User: The target is bacterial holo-[acyl-carrier-protein] synthase: MLHITGRVRGVGTDIVALQRIAEVCERHPRFPHRILTDAEYAYCQQGKKSFLQHLAGRFAAKEAIIKALGHKVPWRDMEILNHPSGQPYVNLTGEAAERAQGGKIHVSIAHEPTFAIAVAIWEGE

The starting binder is a nanobody: EVQLVESGGGLVQPGGSLRLSCAASGFDLELGIMSWVRQAPGKGLEWIGRILNEELIKYNPSLKSLVTISRDNSKNTLYLQMNSLRAEDTATYYCATLIFPPSSPPKYYWGQGTTVTVSS

The two are predicted to dock like this:
């Protein structure tokens, strides 16, 4: 259930080309592990979308979260998983949790064959 | 086990055309980052191009007019079409894939290569 009952404190969006993510993975093999938690990595290996499509979506979503919060935070402090319905949800830890000040982060991710786009909403208490 | 097997190499006359194949097994080629690379005798590796999907194929700019990369996902096979071949296209041609294992860094797998000789 996507429901906002608190004040919106920030909004972020990002768009990522799959070709760019592929190039980064080719040059920097550890890039996926730097971006993804272990749970996210395992999720990205499942289903009908390629690992690269999942990675691009998470990357765009995390960039959107950073923009919504207005501060750079460690990539692995943001964990984006999915309910059984397929709807994404966000767990924050460490510095990302501190910047959210007890609020919630909502994300939505969309994919096309050549890019991914994400929106993040920071809801205050 | 991930395996890549190239075929279709051989002797071809200058100006000719050739289609190379790369049969993949042990993974769905549609889910990998598939590339073609060549190595001319006595030279280093030269990247030819990469396919992510039919809308995202990138070529080495110096080879773009000479080659076309395609794939047939139902046959788990990658292709390289080469046209207007010249002596400088003589090389061993390799396919390669970047795989994302569950618990280790991404890993490249290479085929054994297929040799193309362009000669009168």
């Amino acid at each position: 259930m996507l429901h906002i009952t608190g004040r919106v404190r920030g909004v972020g969006t990002d768009i990522v080309a799959l070709q760019r993510i592929a190039e980064v993975c080719e040059r920097h093999p550890r890039f996926p592990h730097r971006i993804l938690t272990d749970a996210e990595y395992a999720y990205c290996q499942q289903g009908k979308k390629s690992f690269l499509q999942h990675l691009a979506g998470r990357f765009a979503a995390k960039e959107a979260i950073i923009k919504a919060l207005g501060h750079k935070v460690p990539w692995r402090d943001m964990e984006i998983l999915n309910h059984p319905s397929g709807q994404p949800y966000v767990n924050l830890t460490g510095e990302a949790a501190e910047r959210a000040q007890g609020g919630k982060i909502h994300v939505s991710i969309a994919h096309e064959p050549t890019f991914a786009i994400a929106v993040a909403i920071w809801e205050g208490e | 086990e991930v395996q890549l097997v190239e075929s279709g190499g051989g002797l071809v006359q200058p100006g000719g055309s050739l289609r190379l194949s790369c049969a993949a097994s042990g993974f769905d080629l549609e889910l990998g980052i598939m590339s073609w690379v060549r190595q001319a005798p006595g030279k280093g590796l030269e990247w030819i191009g990469r396919i992510l999907n039919e809308e995202l194929i990138k070529y080495n700019p110096s080879l773009k007019s000479l080659v076309t990369i395609s794939r047939d996902n139902s046959k788990n096979t990658l292709y390289l079409q080469m046209n207007s071949l010249r002596a400088e296209d003589t090389a061993t041609y390799y396919c390669a894939t970047l795989i994302f294992p569950p618990s280790s860094p991404p890993k490249y797998y290479w085929g054994q290569g297929t040799t193309v000789t362009v000669s009168s």

How does it sit on the target?

Reply: All structures and outcomes here are computed, not measured. Numbering runs sequentially along each chain, without an antibody scheme.

The binder's CDR loops cover a largely helical surface. In CDR1, Leu31 meets target Ser50, and Ile33 lies against target Ala22, Glu26 and Leu52. In CDR2, Arg50 forms salt bridges with target Glu23 and Glu26, Lys58 pairs with that same Glu23, and Asn53 and Leu56 reach the target's Pro113–Thr114 loop. CDR3 spreads across target Cys25, Pro29, Pro32, Tyr41, Gln45 and Phe51. This design is the reference until a mutant improves on it.

User: Does p.Leu98Val make it a better binder?

Reply: No, a worse one is predicted. Leu98 in CDR3 rests against target Cys25 and Glu26, whereas valine makes no lasting contact, probably because it is too short. Binder Arg50 also loses its salt bridge to target Glu23.

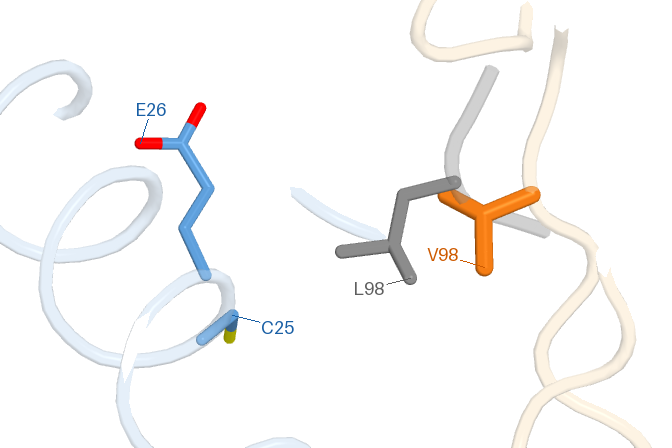
The p.Leu98Val site, with the old side chain gray, the new one orange, and target Cys25 and Glu26 blue. Each close-up shows one of several predicted models, with close polar atoms joined by dashes; the text follows the consensus of the predictions, so the two can differ.

User: Weaker or stronger: the binder with p.Leu98His?

Reply: Weaker, by prediction. Histidine only grazes target Glu26, and the same salt bridge disappears. A polar ring seems a poor substitute for leucine's nonpolar tip.

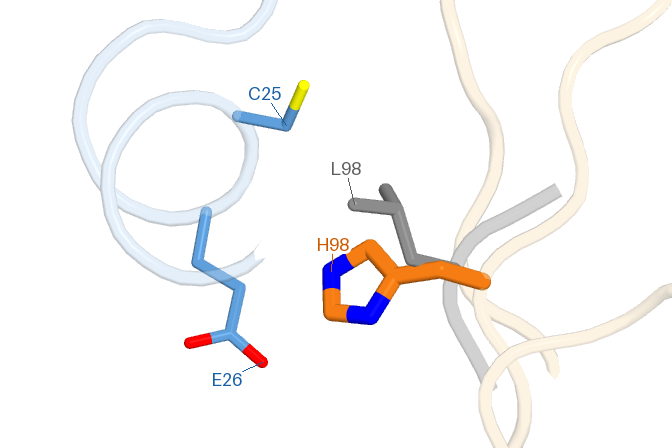
The p.Leu98His site beside target Cys25 and Glu26.

User: Is the mutant with p.Leu52Val and p.Phe100Ile a weaker or stronger partner?

Reply: Far weaker, it appears from the model. Binder Val52 keeps contact with target Leu52 but loses Ala22. Binder Ile100 gives up target Cys25 and picks up Tyr41. Both side chains shrink, and this mutant cannot separate their effects.

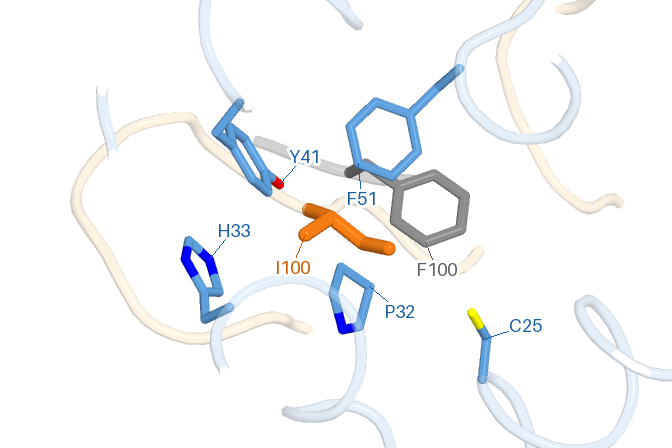
The p.Phe100Ile site among target Cys25, Pro32, His33, Tyr41 and Phe51.

User: Do p.Asp28Asn and p.Pro105Tyr make a better binder?

Reply: Yes, they are predicted to, and both enter the reference. Binder position 28 has no stable target contact either way. In CDR3, Pro105 only brushes target His33, while tyrosine lies against both Arg30 and His33. Aromatic rings suit those flat side chains, a plausible explanation, although neither mutation is tested alone.

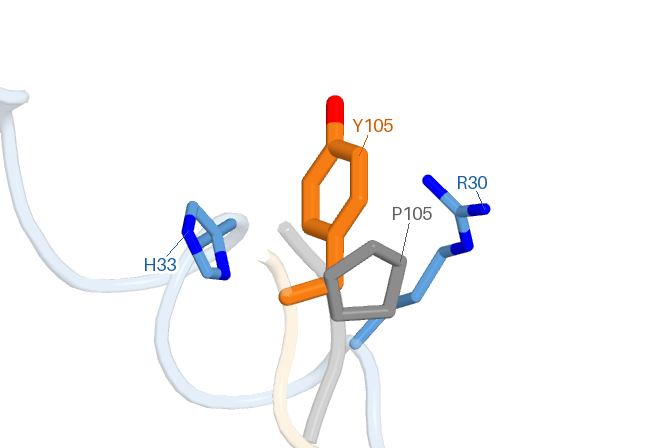
The p.Pro105Tyr site beside target Arg30 and His33.

User: Weaker or stronger with p.Tyr105Asp?

Reply: Neither, as modelled. Aspartate trades the ring's contacts with target Arg30 and His33 for a salt bridge to Arg30, and binder Tyr108 loses its hydrogen bond to the target's Glu26 backbone. The charge pairing may offset those losses. The reference keeps tyrosine.

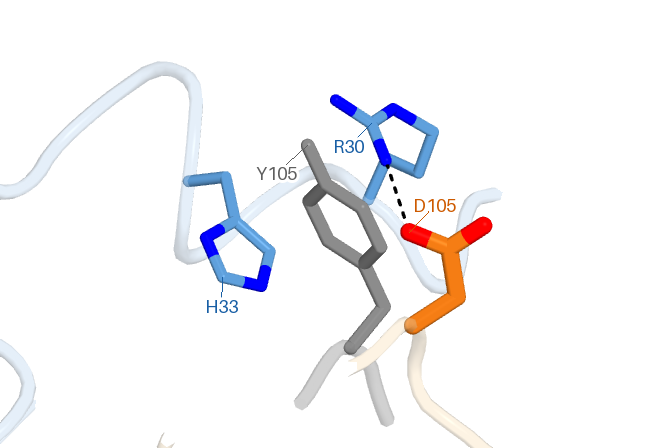
The p.Tyr105Asp site beside target Arg30 and His33.

User: Is the mutant with p.Phe100Ile alone a weaker or stronger partner?

Reply: Much weaker, the prediction suggests. Binder Phe100 nestles among target Cys25, Pro32 and Phe51. Isoleucine touches target Tyr41 and Phe51 and keeps the backbone hydrogen bond to Gln45, but leaves Cys25 and Pro32. A small branched side chain probably fills this nonpolar patch less well than a broad ring.

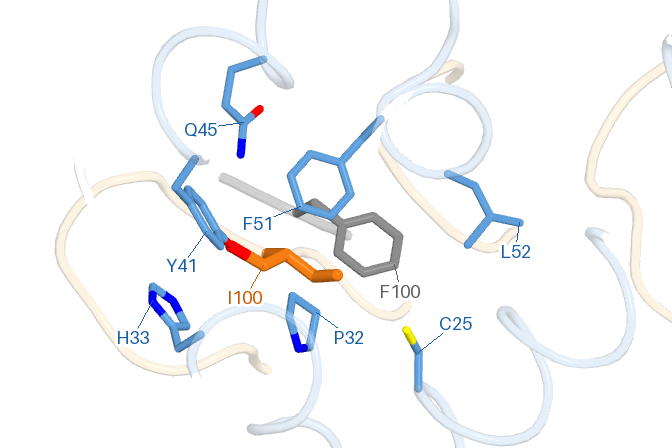
The p.Phe100Ile site with target residues including Cys25, Pro32, Tyr41 and Phe51.

User: Do p.Pro101Tyr and p.Tyr108Ala improve the binder?

Reply: No, it is predicted to be far worse. The binder's backbone at 101 still bonds to target Tyr41 but no longer to Gln45, and Ala108 lacks tyrosine's bond to the target's Glu26 backbone. Binder Ile33 and Leu98 lose contacts too. Either mutation could be unsettling CDR3.

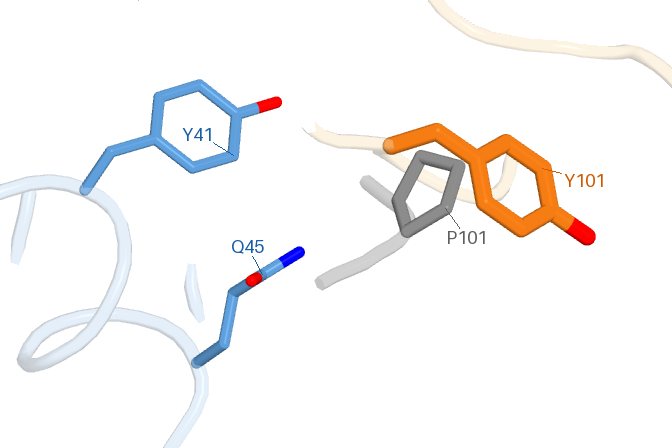
The p.Pro101Tyr site beside target Tyr41 and Gln45.

User: Weaker or stronger: the binder with p.Ser35Lys?

Reply: Neither, by prediction. Both residues at this CDR1 position only skim target Glu26. Lysine forms no salt bridge despite the nearby opposite charge, and serine stays.

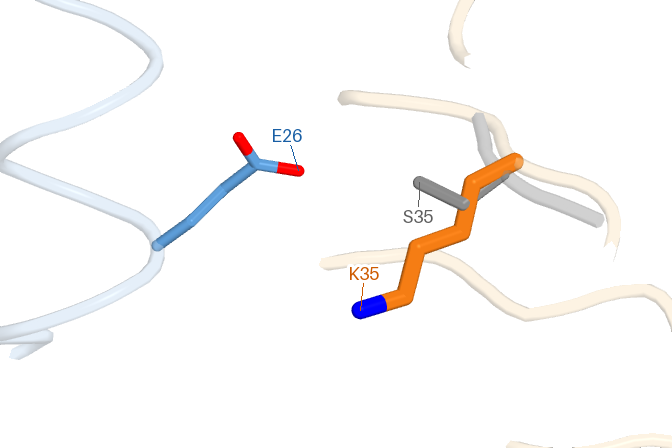
The p.Ser35Lys site near target Glu26.

User: Is the p.Ile33Leu mutant a weaker or stronger partner?

Reply: Apparently neither, in the model. Leucine covers target Ala22, Glu26 and Leu52 as isoleucine does, which fits their similar size and chemistry. Binder Leu52 and Tyr108 lose contacts at no evident cost. The reference is unchanged.

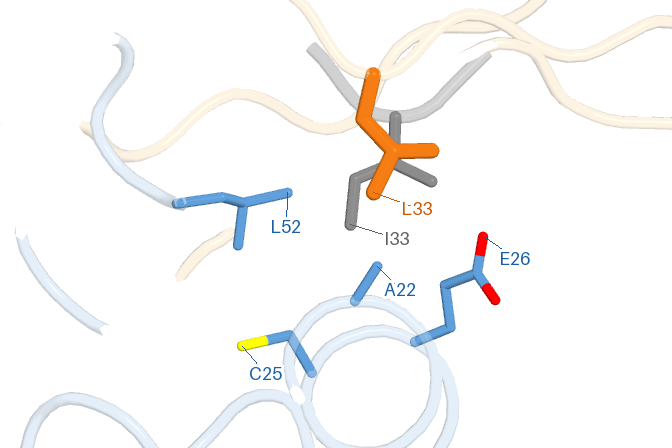
The p.Ile33Leu site among target Ala22, Cys25, Glu26 and Leu52.

User: Does p.Pro106Ala make a better binder?

Reply: Yes, it is predicted to, and this becomes the reference. Binder Pro106 leans on target Pro29 and Pro32. Alanine stays against Pro29 and adds a hydrogen bond between their backbones. Proline has no amide hydrogen to donate, so gaining one probably explains the benefit. Binder Tyr105 now reaches target Pro29 as well.

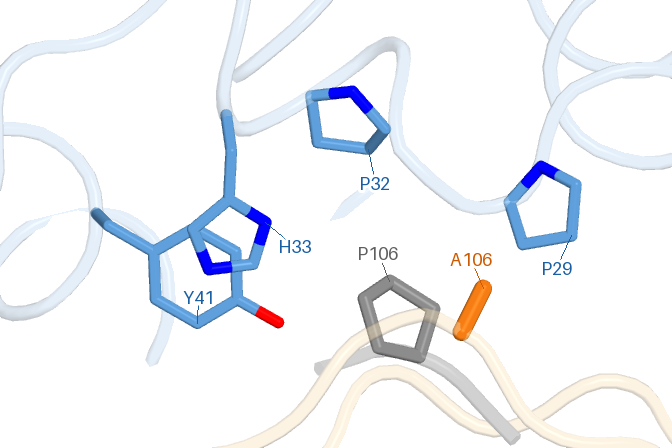
The p.Pro106Ala site with target Pro29, Pro32, His33 and Tyr41.

User: Weaker or stronger with p.Pro101Gln?

Reply: Weaker, as computed. The binder's backbone keeps its hydrogen bond to target Tyr41 and gains one to Gln45, so the contacts do not explain the result. Proline's rigidity may help shape CDR3.

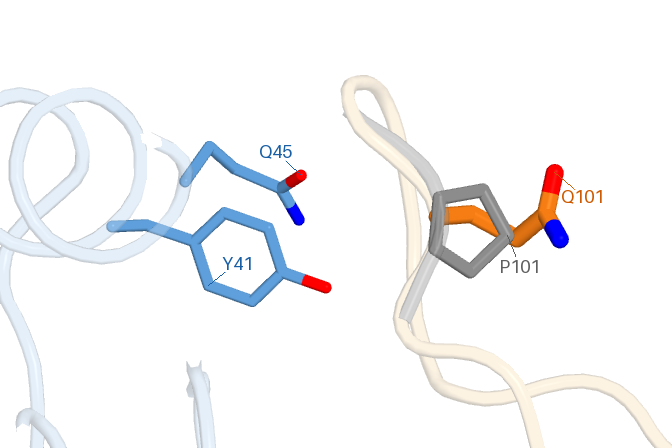
The p.Pro101Gln site beside target Tyr41 and Gln45.

User: Is the p.Lys58His mutant a weaker or stronger partner?

Reply: Neither, the prediction suggests. Histidine gives up lysine's salt bridge to target Glu23 but hydrogen-bonds to target Gln19, seemingly an even exchange. Lysine stays.

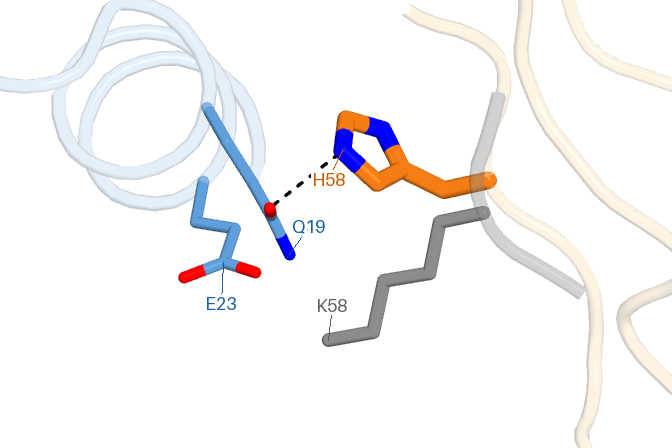
The p.Lys58His site beside target Gln19 and Glu23.

User: Does p.Lys58Tyr make a better binder?

Reply: No, a worse one in the model. Tyrosine still touches target Gln19, but it loses the Glu23 salt bridge with no hydrogen bond in return. This position appears to need a polar interaction.

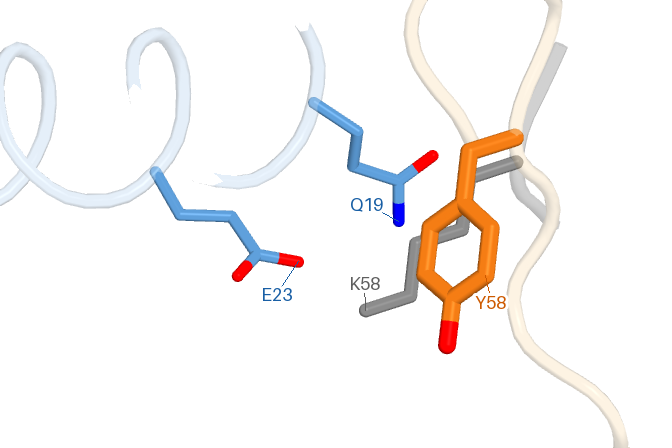
The p.Lys58Tyr site beside target Gln19 and Glu23.

User: Weaker or stronger: the binder with p.Ile33Val and p.Leu56His?

Reply: Weaker, by prediction. The shorter valine keeps target Ala22 but loses target Leu52. Histidine hydrogen-bonds to target Gln19 while leaving Thr114, and binder Leu52 loses contacts too. Looser nonpolar packing may be responsible, but neither mutation can be singled out.

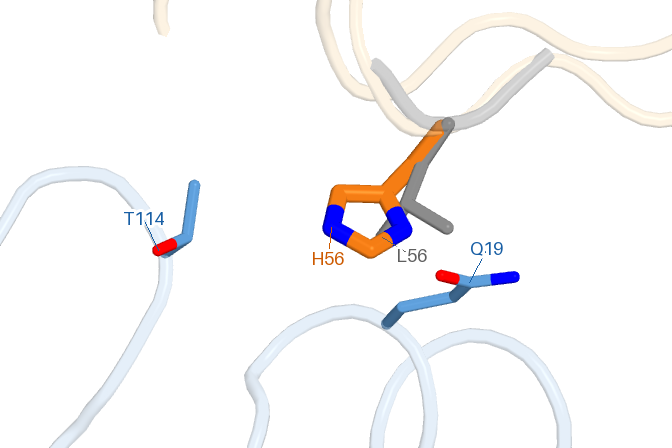
The p.Leu56His site with target Gln19 and Thr114, the old binder overlaid on the new pose.

User: Is the p.Leu31Phe mutant a weaker or stronger partner?

Reply: Stronger, it appears from the model, and it becomes the reference. Leucine meets only target Ser50, while phenylalanine extends along that loop to Lys48 and Lys49. The wider ring probably covers more surface, and lysine's long carbon chain can suit an aromatic neighbor.

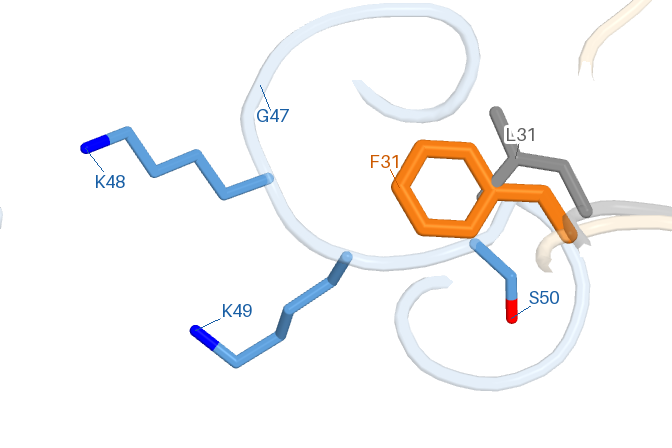
The p.Leu31Phe site along target Gly47, Lys48, Lys49 and Ser50.

User: Does p.Leu56His alone improve the binder?

Reply: No, the prediction is far worse. Leucine rests on target Thr114, and histidine adds hydrogen bonds to it and to Gln19. However, binder Phe31 loses target Lys48 and Lys49, and binder Glu55 loses target Pro113. Accommodating the polar ring may cost more across the interface than its bonds repay.

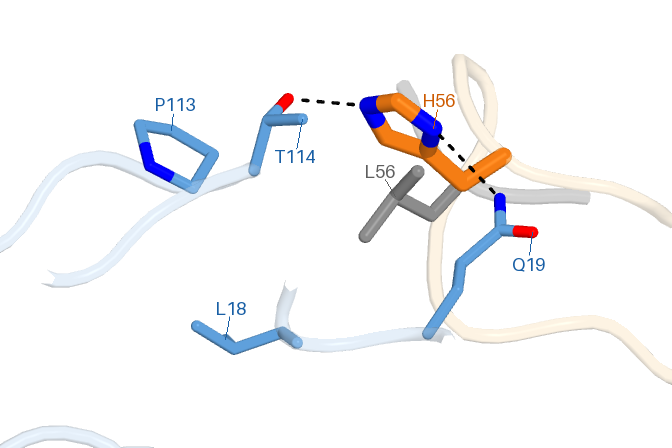
The p.Leu56His site among target Leu18, Gln19, Pro113 and Thr114.

User: Weaker or stronger with p.Asn53Val and p.Pro102Glu?

Reply: Much weaker, as modelled. Valine touches target Pro113 but cannot make asparagine's hydrogen bond to its backbone. Binder position 102 only grazes target Tyr41 and Gln45 either way. The missing bond, a more flexible CDR3, or both could be responsible.

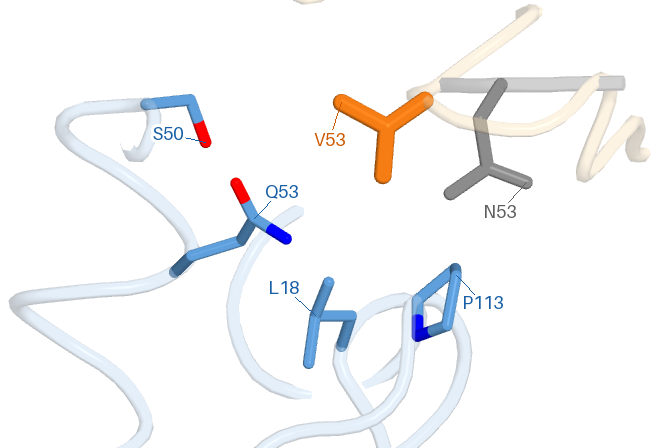
The p.Asn53Val site with target Leu18, Ser50, Gln53 and Pro113.

User: On the current reference, does p.Phe100Ile give a weaker or stronger partner?

Reply: Far weaker again, by prediction. Isoleucine contacts target Pro32, Tyr41 and Phe51 but misses Cys25. That loss recurs in every mutant with binder Ile100, suggesting that the ring's reach matters.

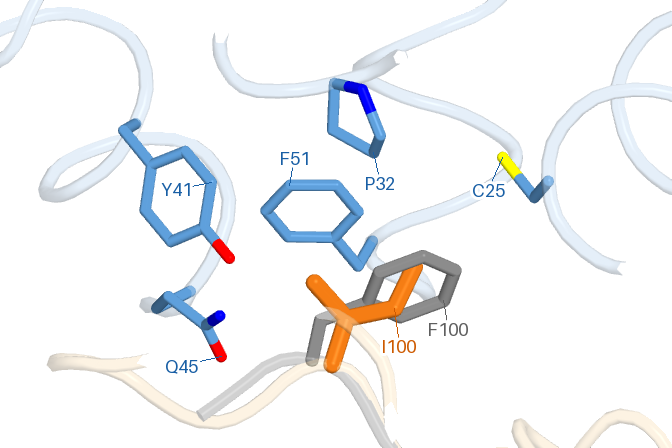
The p.Phe100Ile site among target Cys25, Pro32, Tyr41, Gln45 and Phe51.

User: Which design is best overall?

Reply: The one carrying p.Asp28Asn, p.Leu31Phe, p.Pro105Tyr and p.Pro106Ala. It is predicted to be far better than the start, with a confidently modelled interface.

Its sequence is: EVQLVESGGGLVQPGGSLRLSCAASGFNLEFGIMSWVRQAPGKGLEWIGRILNEELIKYNPSLKSLVTISRDNSKNTLYLQMNSLRAEDTATYYCATLIFPPSSYAKYYWGQGTTVTVSS

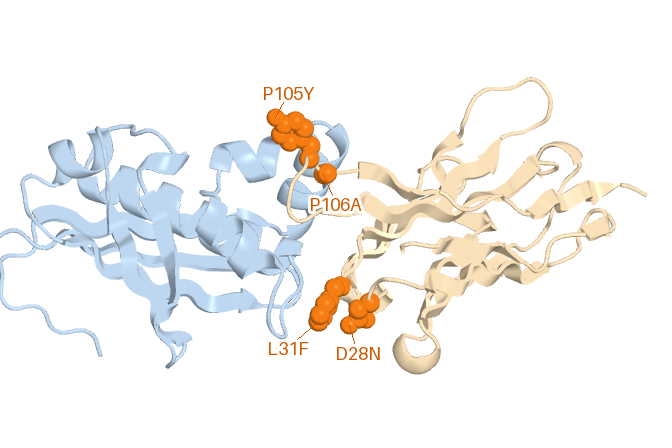
The final complex, with the target pale blue, the binder pale orange, and side chains that differ from the start as orange spheres.

User: What does this target want from a binder?

Reply: The predictions favor a nonpolar center, with binder Phe100 against target Cys25, Pro32 and Phe51, and binder Leu98 reaching target Cys25 and Glu26. Nearby, they favor isoleucine or leucine at binder position 33 and leucine at 56.

Around that center, they favor phenylalanine at 31 for the target's Lys48–Ser50 loop, alanine at 106 to offer a backbone amide to target Pro29, and tyrosine or aspartate at 105 facing target Arg30. Binder position 58 does best with a salt bridge or hydrogen bond. The best design also keeps Arg50 against the target's glutamates and Asn53 against its Pro113 backbone, though neither is tested alone.

The predictions argue against valine or histidine at binder position 98, isoleucine at 100, histidine at 56, tyrosine at 58, and replacing Pro101. An added hydrogen bond seems to help only when the surrounding fit is preserved.